# Nanobody swaps at the surface of a translation elongation factor-like protein

A loop histidine stood out in the modelled binding site of this target, a bacterial translation elongation factor-like protein. The nanobody's CDR2 met it through both hydrogen bonds and packing, while also lying against the neighbouring strands. CDR1 reached a tyrosine on one of the strands, and CDR3 met a short helical segment.

Target sequence: MKEQKPIGEVTHFYGHLGVAIVKFNKVVTVGTTLRFKGATTDFEETVGSMQYDHKSVEGAKKGQEVGLKVKQKAREGDLVFQV

Starting nanobody (VHH): EVQLQASGGGLVQAGGSLRLSCAASGSFSGKIVMAWYRQSPGKERELVAKSVPDYAIYADSVKGRFTISNDAAKNTVDLQMNSLKPEDTAVYYCNAELVTYDGGREIVYTVWGQGTQVTVSS

Modelled complex:
């Protein structure tokens, strides 16, 4: 099994809102299953809601910071992988 | 300390539009989450819209009609209200959540602005 490179990084996390801000280094669409991994974080979640500039979008472009609704706790600096 | 000043309320006919503006003064070194709440007579205060970088949360009753926007350089949050209905009549409050961390634990402090009346006539 080959180790994948991260496709993004959590830049902000708002725990009381369940929102992670992720900067992606490639195109990622709603419906993609992501793995969030860091020192205290390891979970998978399928993207159900994504926003850019406060508007719903179907996908993130390379280099964009986008907001994701997540069900589990992440932290700033956590890496994001495509499953 | 952060203080909030809301403006832009008034009387409008159903189907009309209003834009509320909220200015924050003072400074805070942590994260700031800006929001609009509203309160109708006899009801509890309810969230209308909340904004963080690149993500907005709206009450279901206003989705598609209201838009929240931030200008971090001016420390303002605006609420554009379109297609207003009589049930949108309420006192609207600007809110800031001041978010900081202590040993990895998220701590949220809340600041409220003065209310501004919005009245939508049929």
């Amino acid at each position: 099994m080959k180790e994948q490179k991260p496709i993004g990084e959590v830049t902000h996390f708002y725990g009381h809102l369940g929102v992670a801000i992720v900067k992606f280094n490639k195109v990622v669409t709603v419906g993609t299953t992501l793995r969030f991994k860091g020192a205290t974080t390891d979970f998978e979640e399928t993207v159900g809601s994504m926003q850019y500039d406060h508007k719903s979008v179907e996908g993130a472009k390379k280099g964009q910071e986008v907001g994701l609704k997540v069900k589990q706790k992440a932290r700033e600096g956590d890496l994001v992988f495509q499953v | 300390e952060v203080q909030l000043q809301a403006s832009g309320g008034g009387l409008v006919q159903a189907g009309g539009s209003l834009r509320l503006s909220c200015a924050a003064s003072g400074s805070f070194s942590g994260k700031i989450v800006m929001a609009w709440y509203r309160q109708s007579p006899g009801k509890e205060r309810e969230l209308v819209a909340k904004s963080v970088p690149d993500y907005a949360i709206y009450a279901d009753s206003v989705k598609g009609r209201f838009t929240i926007s931030n200008d971090a350089a001016k420390n303002t949050v605006d609420l554009q209200m379109n297609s207003l209905k009589p049930e949108d009549t309420a006192v609207y409050y600007c809110n800031a959540e001041l978010v900081t961390y202590d040993g990895g634990r998220e701590i949220v402090y809340t600041v409220w602005g003065q209310g501004t009346q919005v009245t939508v006539s049929s």

All structures and outcomes were computed rather than measured, with each effect judged by comparing predicted interfaces. Every candidate carried one or two swaps made in the parent, meaning the best design up to that point. Numbering runs sequentially along each chain and follows no antibody scheme. Residues belong to the binder unless marked as the target's.

## S51N

In CDR2, S51 formed a hydrogen bond with the loop histidine, target H54. Its replacement by asparagine was predicted to be damaging. N51 still bonded to the histidine and now packed against it, and V33 gained contact with target L17, but D54 lost its packing against target Y52 and V66. The local gain may have come at the cost of how the rest of CDR2 sat.

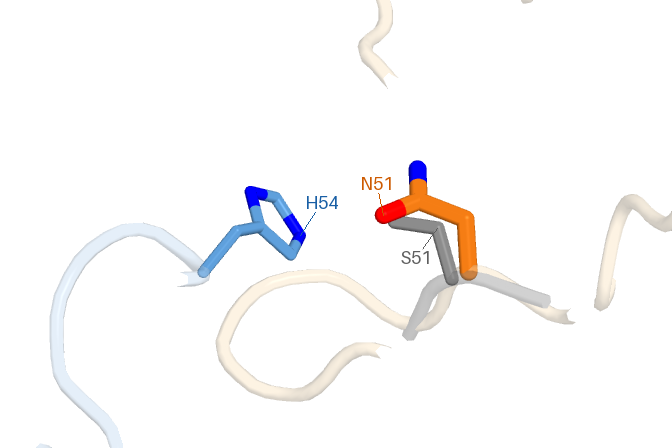
S51N beside target H54, with the old side chain in gray, the new one in orange and the target in blue. Each close-up shows one of several predicted models, with close polar atoms joined by dashes; only those that persist from model to model count as bonds in the text.

## K50W

K50 of CDR2, which rested against target L17, was changed to tryptophan. The swap was damaging in the prediction, and the candidate could not be placed reliably on the target. A rigid indole may fit poorly where a slender, flexible lysine lay, even beside a hydrophobic partner.

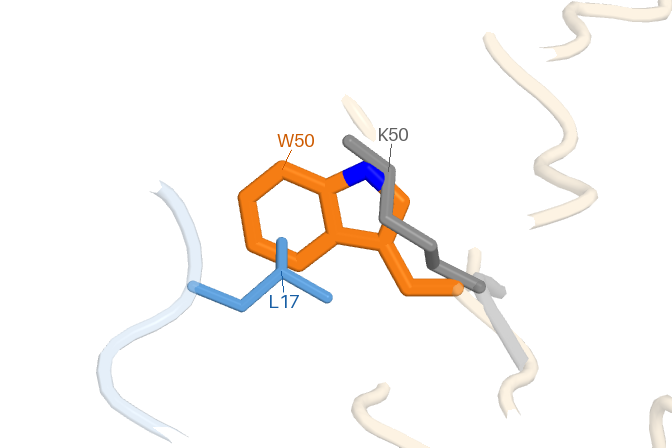
K50W next to target L17.

## Y55D and Y58W

Two CDR2 tyrosines were swapped together. Y55 lay against target V19, Q51, G67, L68 and K69 and hydrogen-bonded to target S49, whereas Y58 only grazed target H54. The pair was predicted to be severely damaging, and no dependable binding mode emerged. Trading a broad ring for a small charged group was the likelier cause, although the tryptophan may have contributed.

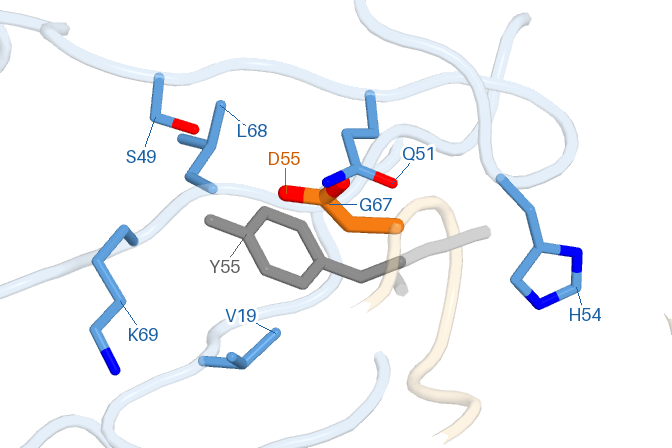
Y55D laid onto the parent's pose, among target V19, S49, Q51, H54 and G67 to K69.

## Y55H and I57W

Here the same Y55 became histidine, while I57, a CDR2 contact of target L17, became tryptophan. The computed effect was heavily damaging, with the binder's position left uncertain. A smaller, more polar ring may have covered the strands poorly, or the indole may have crowded its surroundings.

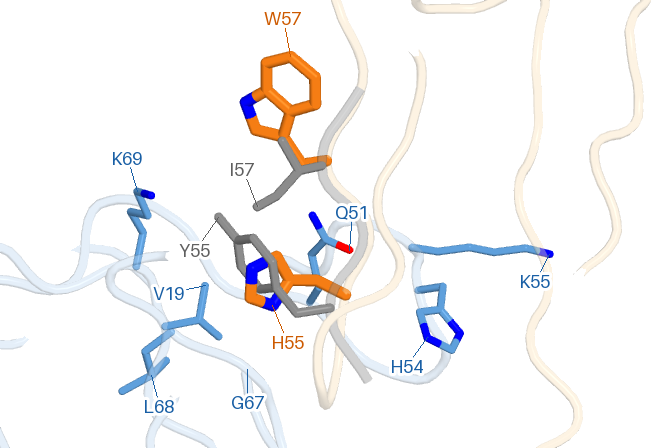
Y55H and I57W overlaid on the parent's pose, near target V19, Q51, H54 and K69.

## V33S and A56L

V33 of CDR1 touched target Y14, and A56 of CDR2 sat against target H54 while its backbone bonded to target Q51. Swapping them for serine and leucine was predicted to be very damaging. No trustworthy complex resulted. Serine may have given up useful nonpolar contact, and leucine may have been too large for so close an approach.

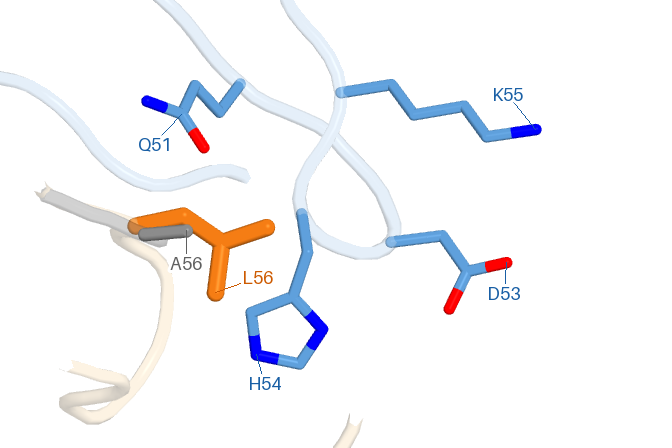
A56L laid onto the parent's pose, with target Q51, D53, H54 and K55.

## D54G and E106D

D54 of CDR2 packed against target Y52 and V66, bonded to the backbone of target D53 and lay near the like-charged target E65. In CDR3, E106 bonded to the backbone of target G15 and H16, and also packed against and bonded to that histidine. Shortening both side chains was predicted to be damaging.

G54 made a backbone hydrogen bond to target H54, while D106 kept only the bond to target G15. V33 gained target L17, but P53, Y55 and Y101 lost their respective contacts with target Y14, L68 and F13. Glycine's flexibility or aspartate's shorter reach could have loosened the interface.

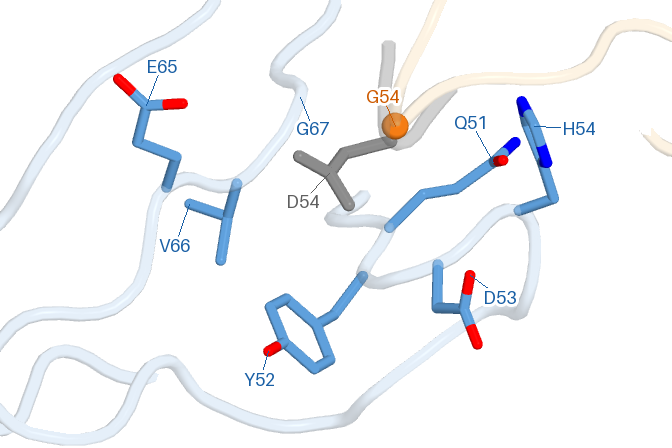
D54G among target Q51 to H54 and E65 to G67.

## Y55F and Y101D

This candidate removed the hydroxyl of Y55, which bonded to target S49, and put aspartate at Y101, a CDR3 residue bonded to the backbone of target F13. Together the swaps were modelled as severely damaging, and the docking was unreliable. Since phenylalanine preserved the ring at 55, that ring alone was apparently insufficient, though the harm could not be assigned to either swap.

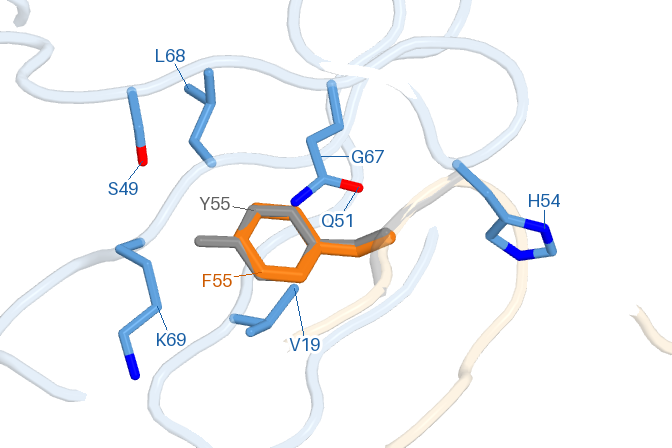
Y55F with target V19, S49, Q51, H54 and G67 to K69.

## A56N and Y101F

A56, lodged by target Q51 and H54, became asparagine, and Y101 lost the hydroxyl with which it reached target F13. A strongly damaging effect was predicted. With no credible pose to inspect, crowding at 56 and the missing hydrogen bond at 101 both remained plausible causes.

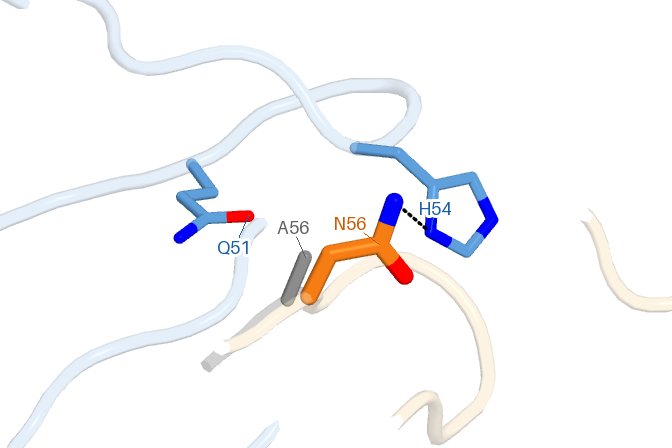
A56N beside target Q51 and H54.

## G104D and E106K

Within CDR3, G104 brushed target K73 and R75, and E106 engaged target G15 and H16. Introducing aspartate and lysine, respectively, was predicted to be highly damaging and left the binding mode unresolved. Backbone amides at the start of a helix often favor a carboxylate, a role lysine could not fill. Replacing glycine may also have strained the loop.

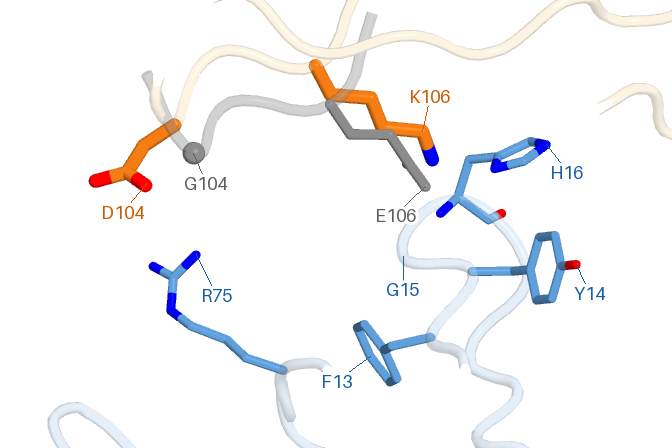
E106K and G104D laid onto the parent's pose, with target F13 to H16 and R75.

## D54S

D54, which contacted target Y52, D53 and V66 and lay close to target E65, was now swapped alone for serine. This change was predicted to be advantageous, and the candidate became the parent.

S54 kept the packing against target V66, bonded to the backbone of target E65 and formed a backbone-to-backbone hydrogen bond with target H54. Y55 lost its contact with target L68. A small neutral side chain probably relieved the repulsion between neighbouring acids while retaining the ability to hydrogen-bond.

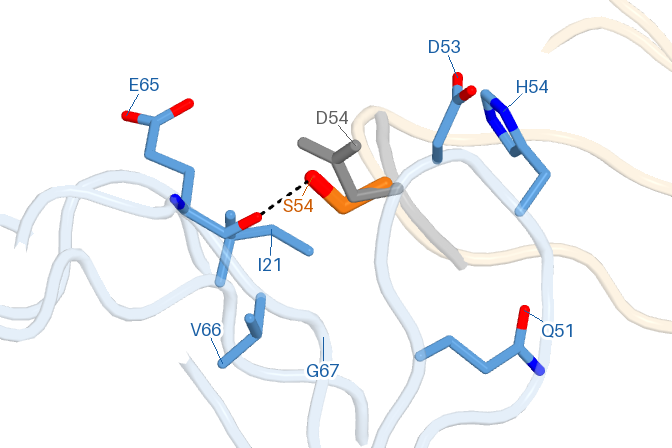
D54S among target I21, Q51, D53, H54 and E65 to G67.

## V52P and Y55N

In the new parent, V52 of CDR2 touched target Y14 and bonded through its backbone to target H54, while Y55 covered target V19, Q51, G67 and K69. Proline and asparagine at these positions were computed to be severely damaging. No convincing arrangement was found, perhaps because proline distorted the backbone or asparagine offered too little packing surface.

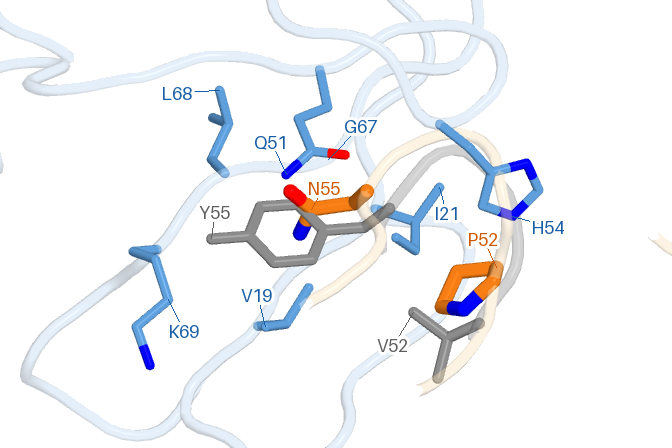
Y55N and V52P overlaid on the parent's pose, near target V19, I21, Q51 and H54.

## A56S and V108E

A56, adjoining target Q51 and H54, became serine, and V108 of CDR3, which leaned on target H16, became glutamate. The prediction was of a very damaging change, with no reliable placement. Both swaps put polar groups at nonpolar side-chain contacts, where shedding water may have been costly.

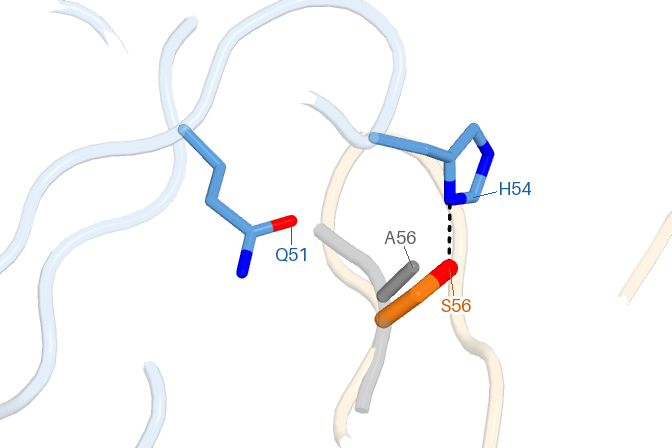
A56S with target Q51 and H54.

## V52I and T100S

V52, in contact with target Y14 and H54, was lengthened to isoleucine. T100 of CDR3, which had no persistent target contact, became serine. The combination was predicted to be advantageous, and both swaps joined D54S in the parent.

I52 preserved the valine's contacts and also reached target L17 and V19, while S100 still had no stable partner. Fuller coverage of this hydrophobic patch was the likely explanation, although neither swap was tested alone.

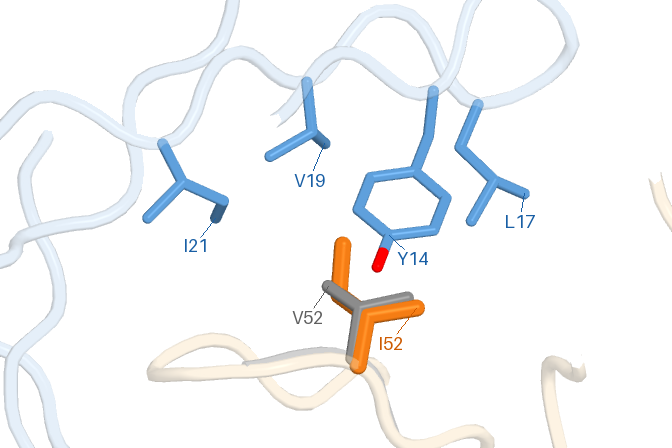
V52I facing target Y14, L17, V19 and I21.

## I52K

The newly installed I52, packed against target Y14, L17 and V19, was next swapped for lysine. This single change was predicted to be severely damaging, and the complex became poorly defined. The patch probably could not accommodate a charge in place of a branched hydrocarbon.

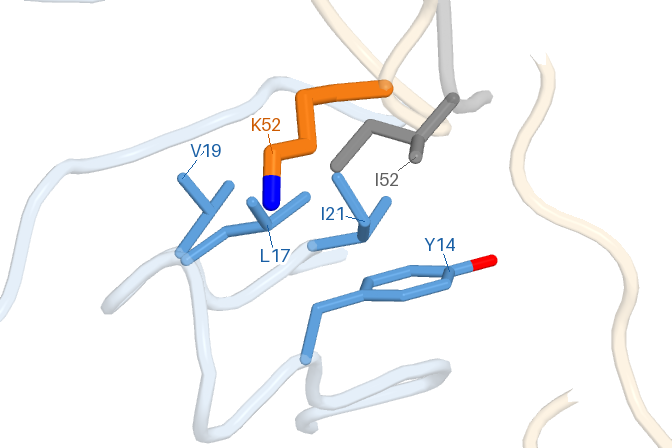
I52K laid onto the parent's pose, with target Y14, L17, V19 and I21.

## S51T and V108L

S51, bonded to target H54, and V108, resting on target H16, each grew by one carbon. The modelled result was damaging. T51 and L108 kept those interactions, V33 and I57 picked up contact with target L17, and S54 added a backbone hydrogen bond to target H54. These contacts did not explain the decline.

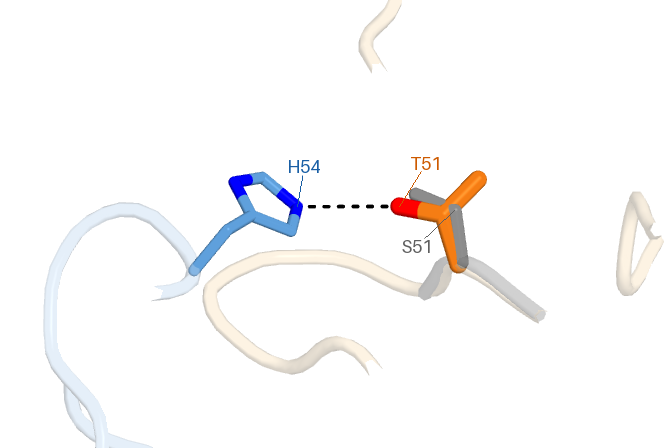
S51T beside target H54.

## S54K and Y55H

Lysine replaced S54, which engaged target H54, E65 and V66, and histidine replaced Y55 over target V19, Q51, G67 and K69. The swaps were predicted to be heavily damaging, leaving no secure pose. Any attraction between lysine and target E65 seemingly failed to offset the added bulk or the loss of tyrosine.

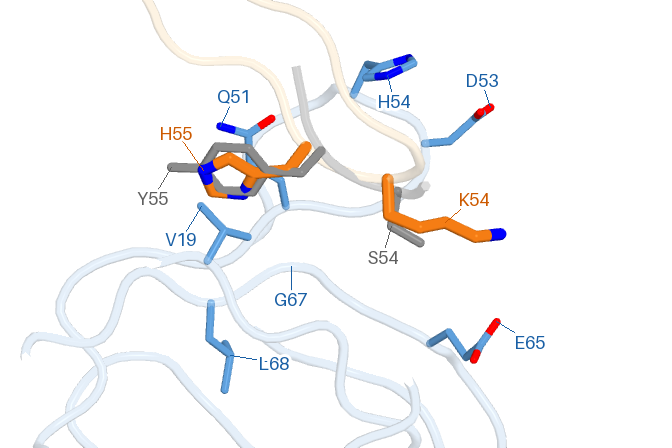
S54K and Y55H near target V19, Q51, H54, E65 and G67.

## S54F and Y101F

Phenylalanine was placed both at S54, beside target H54, E65 and V66, and at Y101, the partner of the target F13 backbone. This too was predicted to be strongly damaging.

F54 retained the backbone pairing with target H54 and packed against target I21, Y52 and E65, but lacked serine's bond to the last of these. F101 scarcely reached target F13, and Y55 lost target K69. The new packing apparently did not repay the lost interactions.

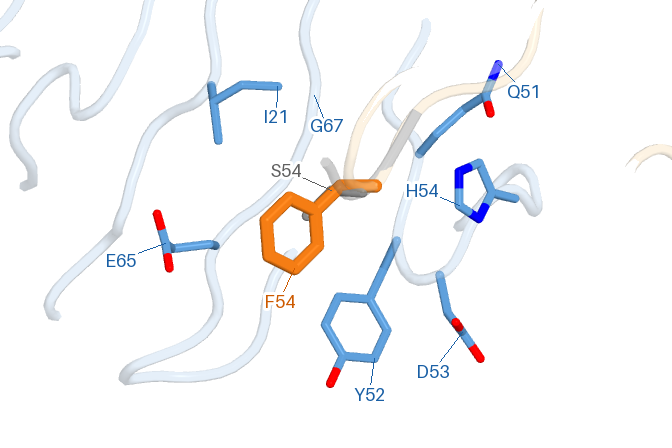
S54F among target I21, Q51 to H54, E65 and G67.

## S51Y and Y109R

S51, still bonded to target H54, became tyrosine, and Y109 of CDR3, which had no lasting target contact, became arginine. The pair was predicted to be advantageous and was kept.

Y51 both bonded to and packed against target H54, while R109 found no steady partner. K31 of CDR1 gained a hydrogen bond to target H12, and S54 gained a backbone bond to target H54. An aromatic ring may suit the histidine, but asparagine had made the same kinds of contact without benefit, and an indirect contribution from R109 could not be excluded.

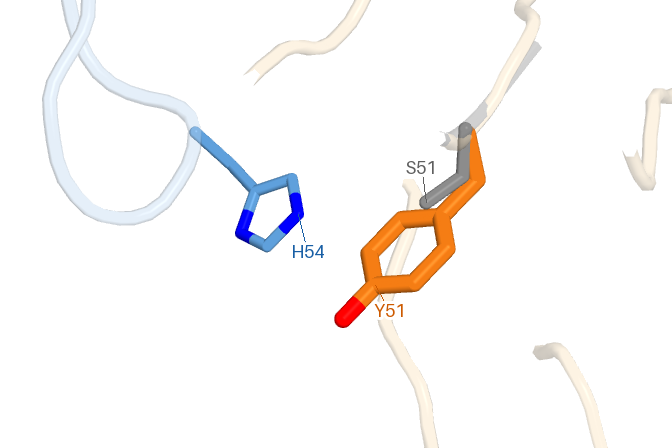
S51Y beside target H54.

## The design carrying S51Y, V52I, D54S, T100S and Y109R

This last candidate was the best overall, with a confidently modelled interface that was predicted to be far better than the starting one.

Final nanobody: EVQLQASGGGLVQAGGSLRLSCAASGSFSGKIVMAWYRQSPGKERELVAKYIPSYAIYADSVKGRFTISNDAAKNTVDLQMNSLKPEDTAVYYCNAELVSYDGGREIVRTVWGQGTQVTVSS

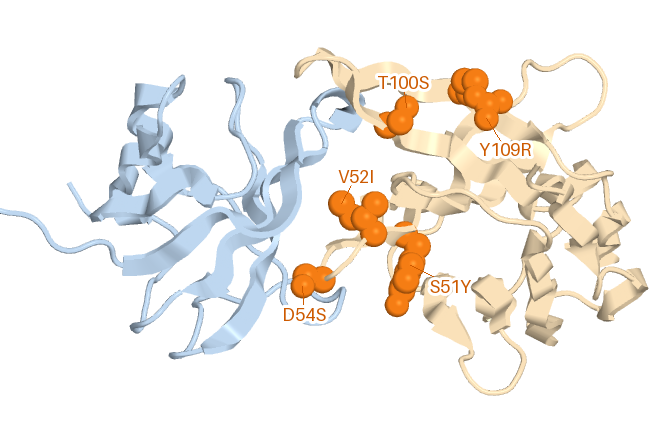
The whole final complex, with the target in pale blue, the binder in pale orange and the side chains that differ from the start as orange spheres.

The predictions favored a binder whose CDR2 carried the interface, holding target H54 while covering the adjacent strands. They preferred a branched hydrophobic residue at 52, with isoleucine spanning target Y14, L17 and V19, and a small, neutral hydrogen-bonding residue at 54, near target E65. Tyrosine at 51 and alanine at 56 accompanied the histidine, and tyrosine at 55 lay across target V19, Q51, G67 and K69. Every candidate that altered Y55 or A56 fared far worse, though each also carried a second swap.

Around this core, the favored design kept K31 in a salt bridge with target E76, and V33 and V108 as compact nonpolar contacts for target Y14 and H16. The Y101 hydroxyl and E106 carboxylate supplied hydrogen bonds to the target backbone. Single swaps argued most directly against tryptophan at 50, asparagine at 51, lysine at 52 and aspartate at 54. Paired swaps argued, less specifically, against bulk at 54 or 56 and against giving up the hydrogen bonds of CDR3.